A protein surface that mixes aromatic rings, aliphatic side chains and flexible charged groups poses a problem of compensation. A partner must cover the nonpolar parts while repaying any polar group that it takes away from water. The site considered here lies on 3-deoxy-D-manno-octulosonate 8-phosphate phosphatase from Bacteroidota, and the binder is a miniprotein of 64 residues. All structures are computed, and each change in binding is a model's judgment of the predicted interface, with nothing measured.

Target sequence: MGTIKKILSTIDTFVFDIDGVLTDGTVLVTEKGDHLRSFDVKDGYAIFHALRKGYRIIVISGGDSYGVRHRLNYLGVRHIYLGVEDKLKALREILKKLSADPQKTSYMGDDMPDLGVMSFVALPSAPCDAIEEILSVCKFKSSKPGGKGAARELIEKVMKVQGRWVNGGKVNW

Starting binder: RSNFEVALEASILADKALEKGIGLFSWVRDDKLYIVINSGDEKDAKVFDLDVVIDESLIERFKQ

A model of the two together, with the target as the first chain:
């Protein structure tokens, strides 16, 4: 059965791109030359909560986002892979080494480097402002833009379907 | 080993450390592996060349 609800019920691993997914894709440059990114606080809580509940979180980026690493480490994320040119090849190797199942994995991306990954995972996902090529192949399309709650919406949806979002069981209305 | 492969091995070690209640975080930068244990304070990171053997014995080197 390939219904979206069935897929959501099986997810144990969330994979995210950084720019355009966990961020809005902008960079604030300071007079000292720092390159800052905004990280959504509600995405942060969702990531922290999922980790506490035993979900795997993996972050893969083609870009140089070392400043964001500190924030992600603070949330408890241990799998952060930067400077990755071939995201599909990287994700295949990561999941294999972790004995994680691509058919229990979601991937949220927003742009052409993410396209190859979309056919590899059970739940290809995107923020609402992803490019058309990505949106056309996604099974989960967030109502939120990148860096504005898209990751939170996916995590929350999966965890609610599985009865793990609210401590003590399924979400009451 | 590539920078990616080292990062992957170190992240797997971090998972194993967590099972033992040890907070391990790692990153690869400028062809070096950085590891911090139990503080989150980057000034306390130990720095390794990329040919370092990454297994649970590496954690014992932080007890010195």
């Amino acid at each position: 059965m390939g219904t979206i609800k069935k897929i959501l019920s099986t997810i144990d691993t969330f994979v995210f791109d950084i720019d355009g997914v966990l961020t809005d894709g902008t960079v604030l440059v300071t007079e000292k030359g720092d390159h800052l990114r905004s990280f959504d606080v509600k995405d942060g809580y969702a990531i922290f909560h999922a980790l506490r509940k035993g979900y795997r979180i993996i972050v893969i980026s083609g870009g140089d986002s070392y400043g964001v690493r500190h924030r992600l480490n603070y949330l408890g994320v241990r799998h952060i892979y930067l400077g990755v040119e071939d995201k599909l090849k990287a994700l295949r190797e990561i999941l294999k080494k972790l004995s994680a199942d691509p058919q229990k994995t979601s991937y949220m991306g927003d742009d052409m480097p993410d396209l190859g990954v979309m056919s590899f995972v059970a739940l290809p996902s995107a923020p609402c402002d992803a490019i058309e090529e990505i949106l056309s192949v996604c099974k989960f399309k967030s109502s939120k833009p990148g860096g504005k709650g898209a990751a939170r919406e996916l995590i929350e949806k999966v965890m609610k379907v599985q009865g793990r979002w609210v401590n003590g069981g399924k979400v009451n209305w | 080993r590539s920078n990616f492969e080292v990062a992957l091995e170190a992240s797997i070690l971090a998972d194993k450390a967590l099972e033992k209640g040890i907070g391990l975080f790692s990153w690869v930068r400028d062809d070096k592996l950085y590891i911090v244990i139990n503080s989150g304070d980057e000034k306390d990171a130990k720095v390794f060349d990329l040919d370092v053997v990454i297994d649970e014995s590496l954690i014992e080197r932080f007890k010195q």

On the target, a helix bearing Y66, R69, H70 and N73 leads through a loop containing G76, V77 and R78 into a strand bearing H79 and Y81. Another helix supplies A90, E93, I94, K97 and L98. The binder's first helix lays F4, A7 and L8 against target Y81, with F4 and L8 also reaching that second target helix. Farther along, binder S11, A14, D15 and L18 meet target R78 and H79. The binder's first strand places F25 against the target loop, W27 on target R69 and R29 on target Y66, while binder E42 forms a salt bridge with R69. Each variant is made from the running best, initially this design, and compared with it. All mutations are in the binder.

If A14N is introduced, the predicted verdict for binding is severe impairment. A14, in the first helix, rests its methyl group against target R78, whereas the asparagine variant cannot be placed on the target with confidence. Asparagine is a poorer helix former than alanine and brings an amide that needs hydrogen-bond partners, and either property may be costly here. The starting design stands.

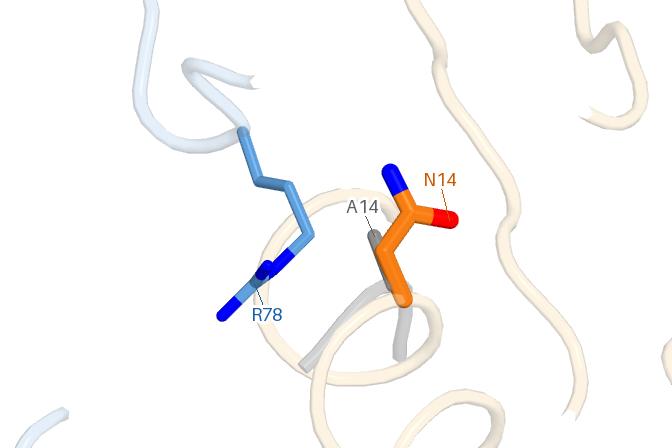
A14N is shown beside target R78, with the old side chain in gray, the new one in orange and target residues in blue. Here and below, any dashes link polar atoms that lie close in one sampled model; the discussion ignores those that don't recur across predictions.

Variant R29Q gives a predicted gain in affinity and becomes the running best. Arginine and glutamine at this strand position both lie against target Y66, so the contacts alone do not explain the gain. One plausible reading is that glutamine preserves the contact while removing a positive charge from the neighborhood of target R69.

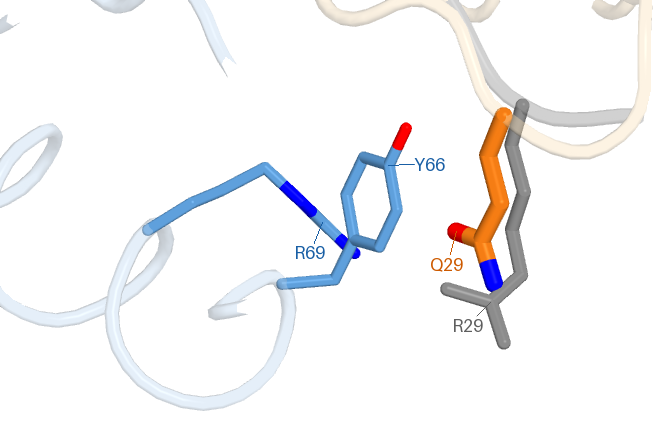
R29Q is shown with target Y66 and R69.

Following Q29Y, the binder is expected to hold the target less tightly. Two tyrosines might in principle stack, but the new ring gives up glutamine's contact with target Y66 and only grazes target D64. A bulky, rigid side chain appears to fit this spot less well than a flexible amide, and Q29 stays.

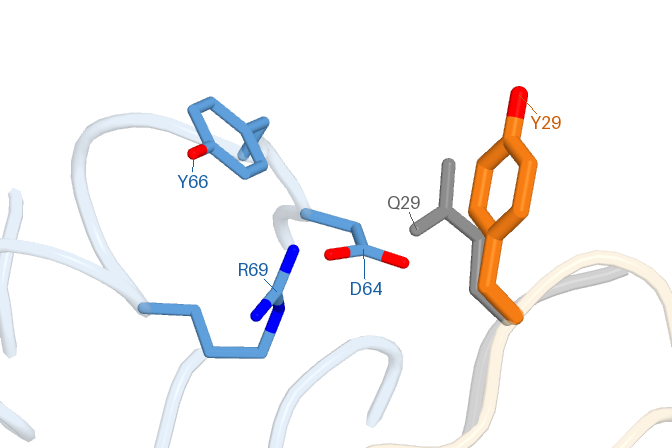
Q29Y is shown with target D64, Y66 and R69.

All told, the variant with A7I and Q29K is predicted to bind far more weakly, and it is set aside. The contacts of A7 with target Y81 and of Q29 with target Y66 give way to an uncertain binding mode. A branched isoleucine could crowd the ring of Y81, and lysine restores a positive charge at position 29, but their effects cannot be separated.

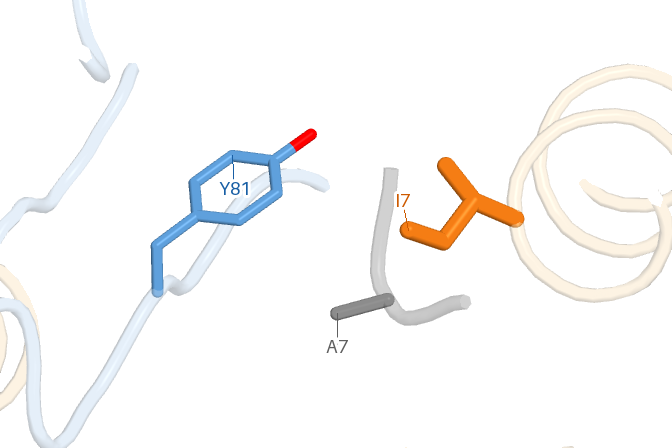
A7I is shown near target Y81, with the variant laid onto the earlier design's pose.

Once L24Q is introduced, the design becomes a much weaker binder in the model, so leucine is kept. Both side chains at this first-strand position only brush target R78, and binder S11 even gains a hydrogen bond to target Y81. These contacts do not account for the loss. The leucine may instead support the binder's own fold, a job that a polar amide would do poorly.

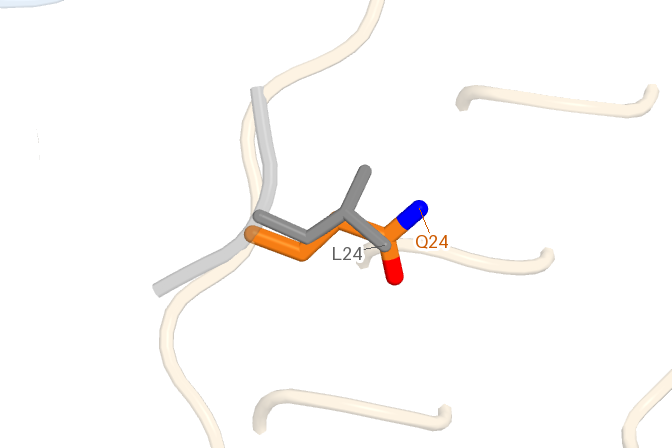
L24Q is shown, with no target residue near enough to be drawn.

If W27L and E42D are introduced together, the computed verdict is a large impairment, and neither is retained. Both original residues engage target R69, the tryptophan by packing from the strand and the glutamate through a salt bridge from a loop. The variant has no reliable docking geometry. Leucine lacks the broad aromatic face that suits arginine, and aspartate has a shorter reach, so either or both could be responsible.

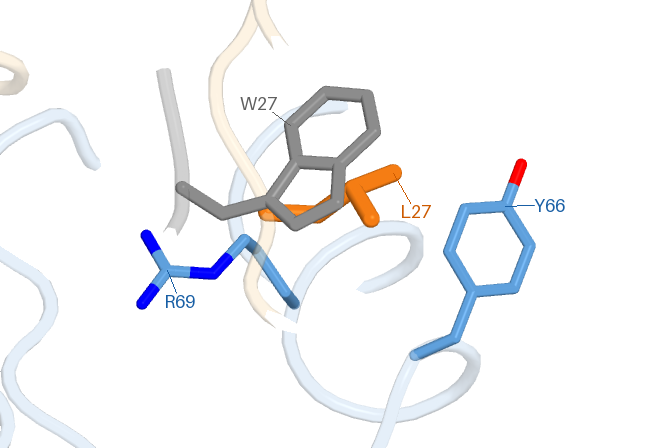
W27L is shown with target Y66 and R69.

Variant S11E brings a steep loss of predicted affinity and is discarded. From the first helix, S11 hydrogen-bonds to the backbone of target R78 and sits against target H79. With glutamate, the model finds no convincing placement. An acid might seem a natural partner for arginine, but the serine recognizes the main chain, where a small hydroxyl probably fits better than a charged group that is costly to strip of water.

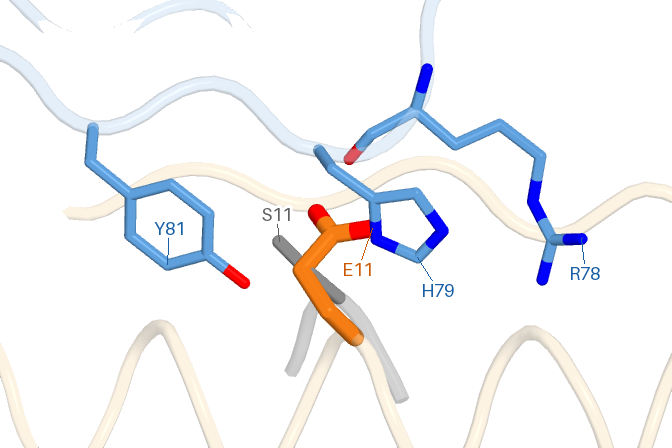
S11E is shown with target R78, H79 and Y81.

Following E5D and L8Q, the binder is predicted to bind much less tightly, and the running best is unchanged. Both lie in the first helix, where E5 has no persistent target contact and L8 nestles among target Y81, I94 and K97. The variant's position on the target is unresolved. Placing an amide on this largely nonpolar patch is the more obvious suspect, although aspartate could also weaken the helix.

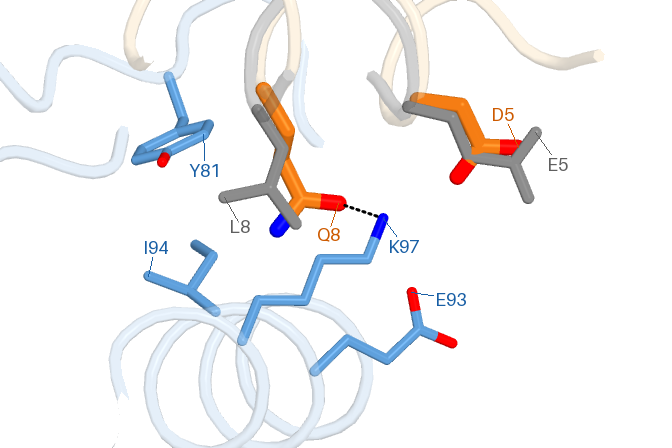
L8Q and E5D are shown with target Y81, E93, I94 and K97.

All told, the variant combining S11D and Q29K is expected to bind far more weakly and is not carried forward. It replaces the serine that bonds to the target R78 backbone and the glutamine that lies on target Y66, and no dependable complex emerges. The result resembles that of glutamate at position 11, but this pair alone cannot assign the loss.

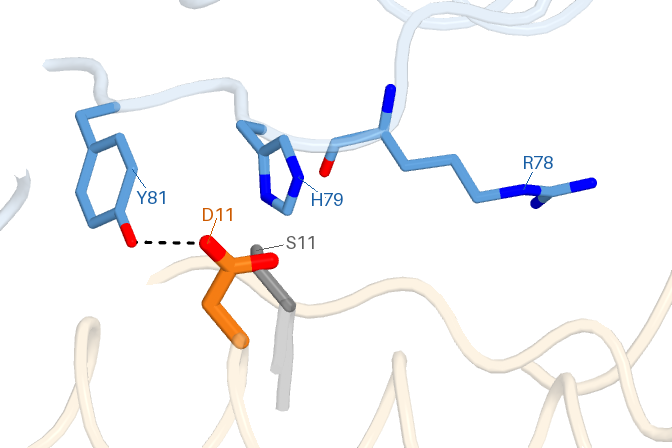
S11D is shown with target R78, H79 and Y81.

Once L18K is introduced, the design becomes a tighter binder by prediction and takes over as the running best. In the preceding design, L18 of the first helix makes only glancing contact with target R78, whereas lysine packs against it. Although the two side chains share a positive charge, lysine's methylene groups can lie along the arginine while its amino group stays in water, which may explain the gain.

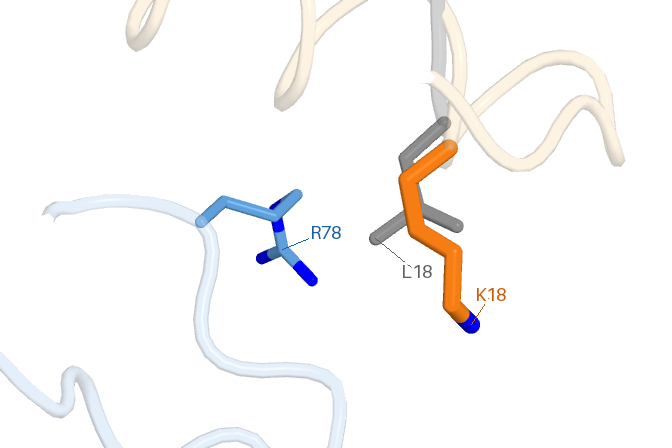
L18K is shown beside target R78.

If S11D is introduced alone, the modelled verdict is again severe impairment, and serine remains. Its bond to the target R78 backbone and its contact with H79 are replaced by no well-defined interface. Aspartate is thus sufficient for a large loss without Q29K. Since both acids fare badly, shortening the side chain is no remedy, and the likely trouble is a carboxylate where a small hydrogen-bond donor fits.

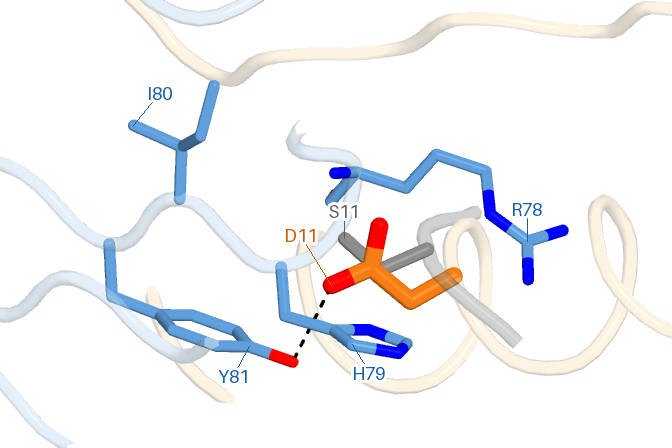
S11D is shown with target R78, H79, I80 and Y81.

Variant D15Q shows a large drop in predicted affinity and is rejected. In the running best, this helical aspartate forms a salt bridge with target R78, and both hydrogen-bonds to and packs against target H79. With glutamine, the docking becomes doubtful. The amide can still form hydrogen bonds, but it is neutral and reaches farther, suggesting that charge, length or both matter here.

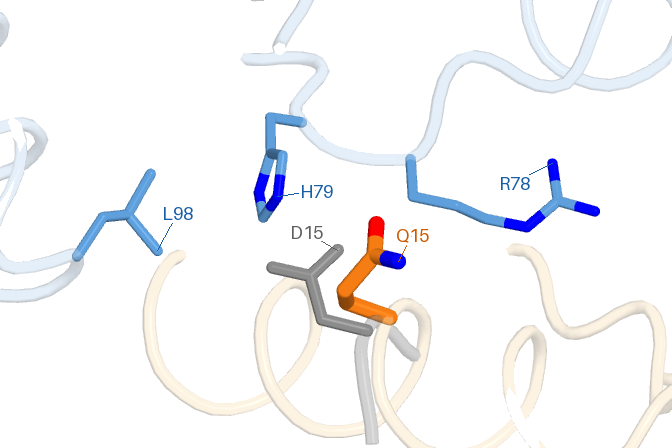
D15Q is shown with target R78, H79 and L98.

Following G23N and I37K, the binder is predicted to grip the target more tightly, and both mutations enter the running best. In a binder loop, G23 has no lasting contact, whereas asparagine hydrogen-bonds to target R78. Position 37, in the second strand, stays out of steady contact with either side chain. Elsewhere, binder G40 gains a backbone hydrogen bond to target R69, and the charge of binder K18 comes close to that of R78. Binder D15 loses its salt bridge with R78, and binder E42 loses a contact with target Y66. The new asparagine bond is an attractive explanation, but neither mutation is tested alone.

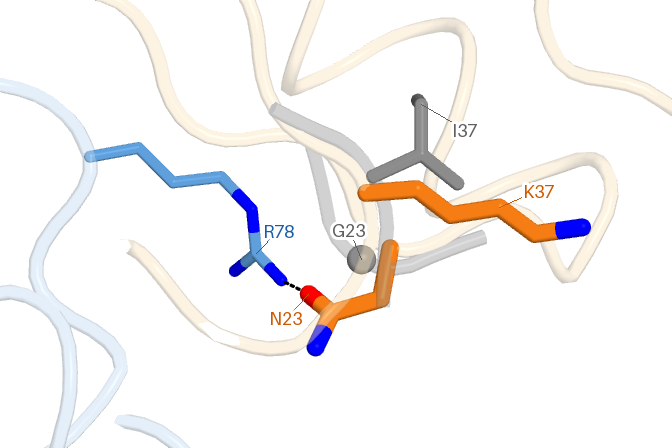
G23N and I37K are shown with target R78.

All told, the L8W variant is computed to bind far more weakly, so L8 is preserved. Leucine fits among target Y81, I94 and K97, while the tryptophan variant finds no credible seat. Hydrophobicity alone is evidently insufficient, and the indole is probably too large for the space. Together with the earlier variant containing glutamine, this is consistent with a need for a medium-sized nonpolar side chain.

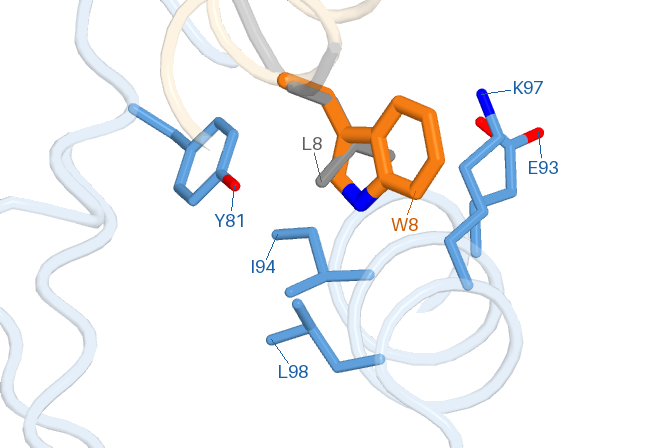
L8W is shown with target Y81, E93, I94, K97 and L98.

Once E9D is introduced, the design is predicted to be neither appreciably tighter nor weaker, and E9 stays. The glutamate, in the first helix, has no regular target partner, while aspartate forms a salt bridge with target K97. An exposed ion pair competes with water and restricts both side chains, which may be why the added contact brings no clear benefit.

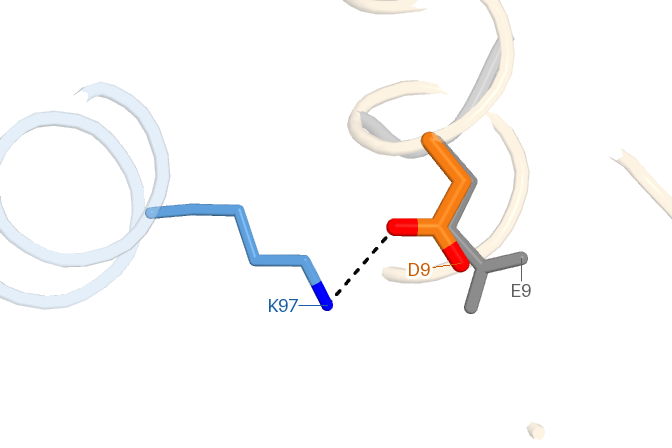
E9D is shown beside target K97.

If A14W and D41Q are introduced, the predicted verdict is impairment, and the pair is dropped. Tryptophan packs against target R78, as alanine does. In a binder loop, D41 skims target H70, and glutamine skims both H70 and Y66, while neighboring binder G40 loses its backbone bond to target R69. That loss may contribute, but it cannot be traced to either mutation. Since tryptophan keeps the contact, bulk alone seems an unlikely explanation for the earlier result with A14N.

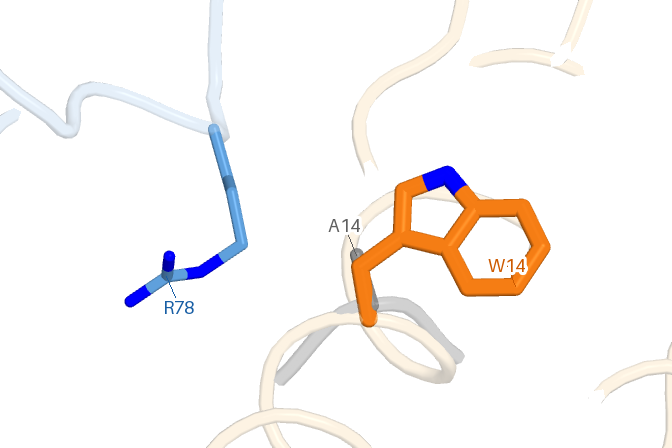
A14W is shown beside target R78.

The best design overall carries L18K, G23N, R29Q and I37K. It is predicted to bind far better than the starting design, with a confidently modelled interface.

Final binder: RSNFEVALEASILADKAKEKGINLFSWVQDDKLYIVKNSGDEKDAKVFDLDVVIDESLIERFKQ

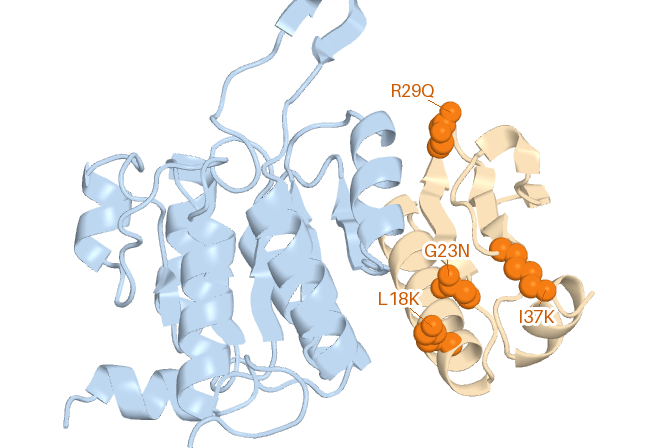
The final complex is shown with the target in pale blue, the binder in pale orange and the side chains that differ from the start as orange spheres.

For this target, the predictions favor a helix with a closely fitted nonpolar face. Binder F4, A7 and L8 cover target Y81, F4 and L8 reach I94, and I12 rests on K97 and L98. They also favor precise polar recognition around target R78 and H79, with a small hydroxyl at binder position 11 and aspartate at 15. R78 is further surrounded by binder A14, K18, the amide of N23 and the backbone of L24. The aromatic F25 covers target N73 and the loop, while W27 and the G40 backbone engage target R69. At position 29, glutamine is preferred to arginine or tyrosine, even though it is not among the final design's main contacts.

The predictions argue against acids at position 11, tryptophan at 8, asparagine at 14, and glutamine at 15 or 24. The case for keeping A7 and W27 is less direct, because each is changed only alongside another residue. Charge pairing alone is a poor guide at this site, where a new salt bridge leaves predicted binding about level and a lysine packed against an arginine improves it.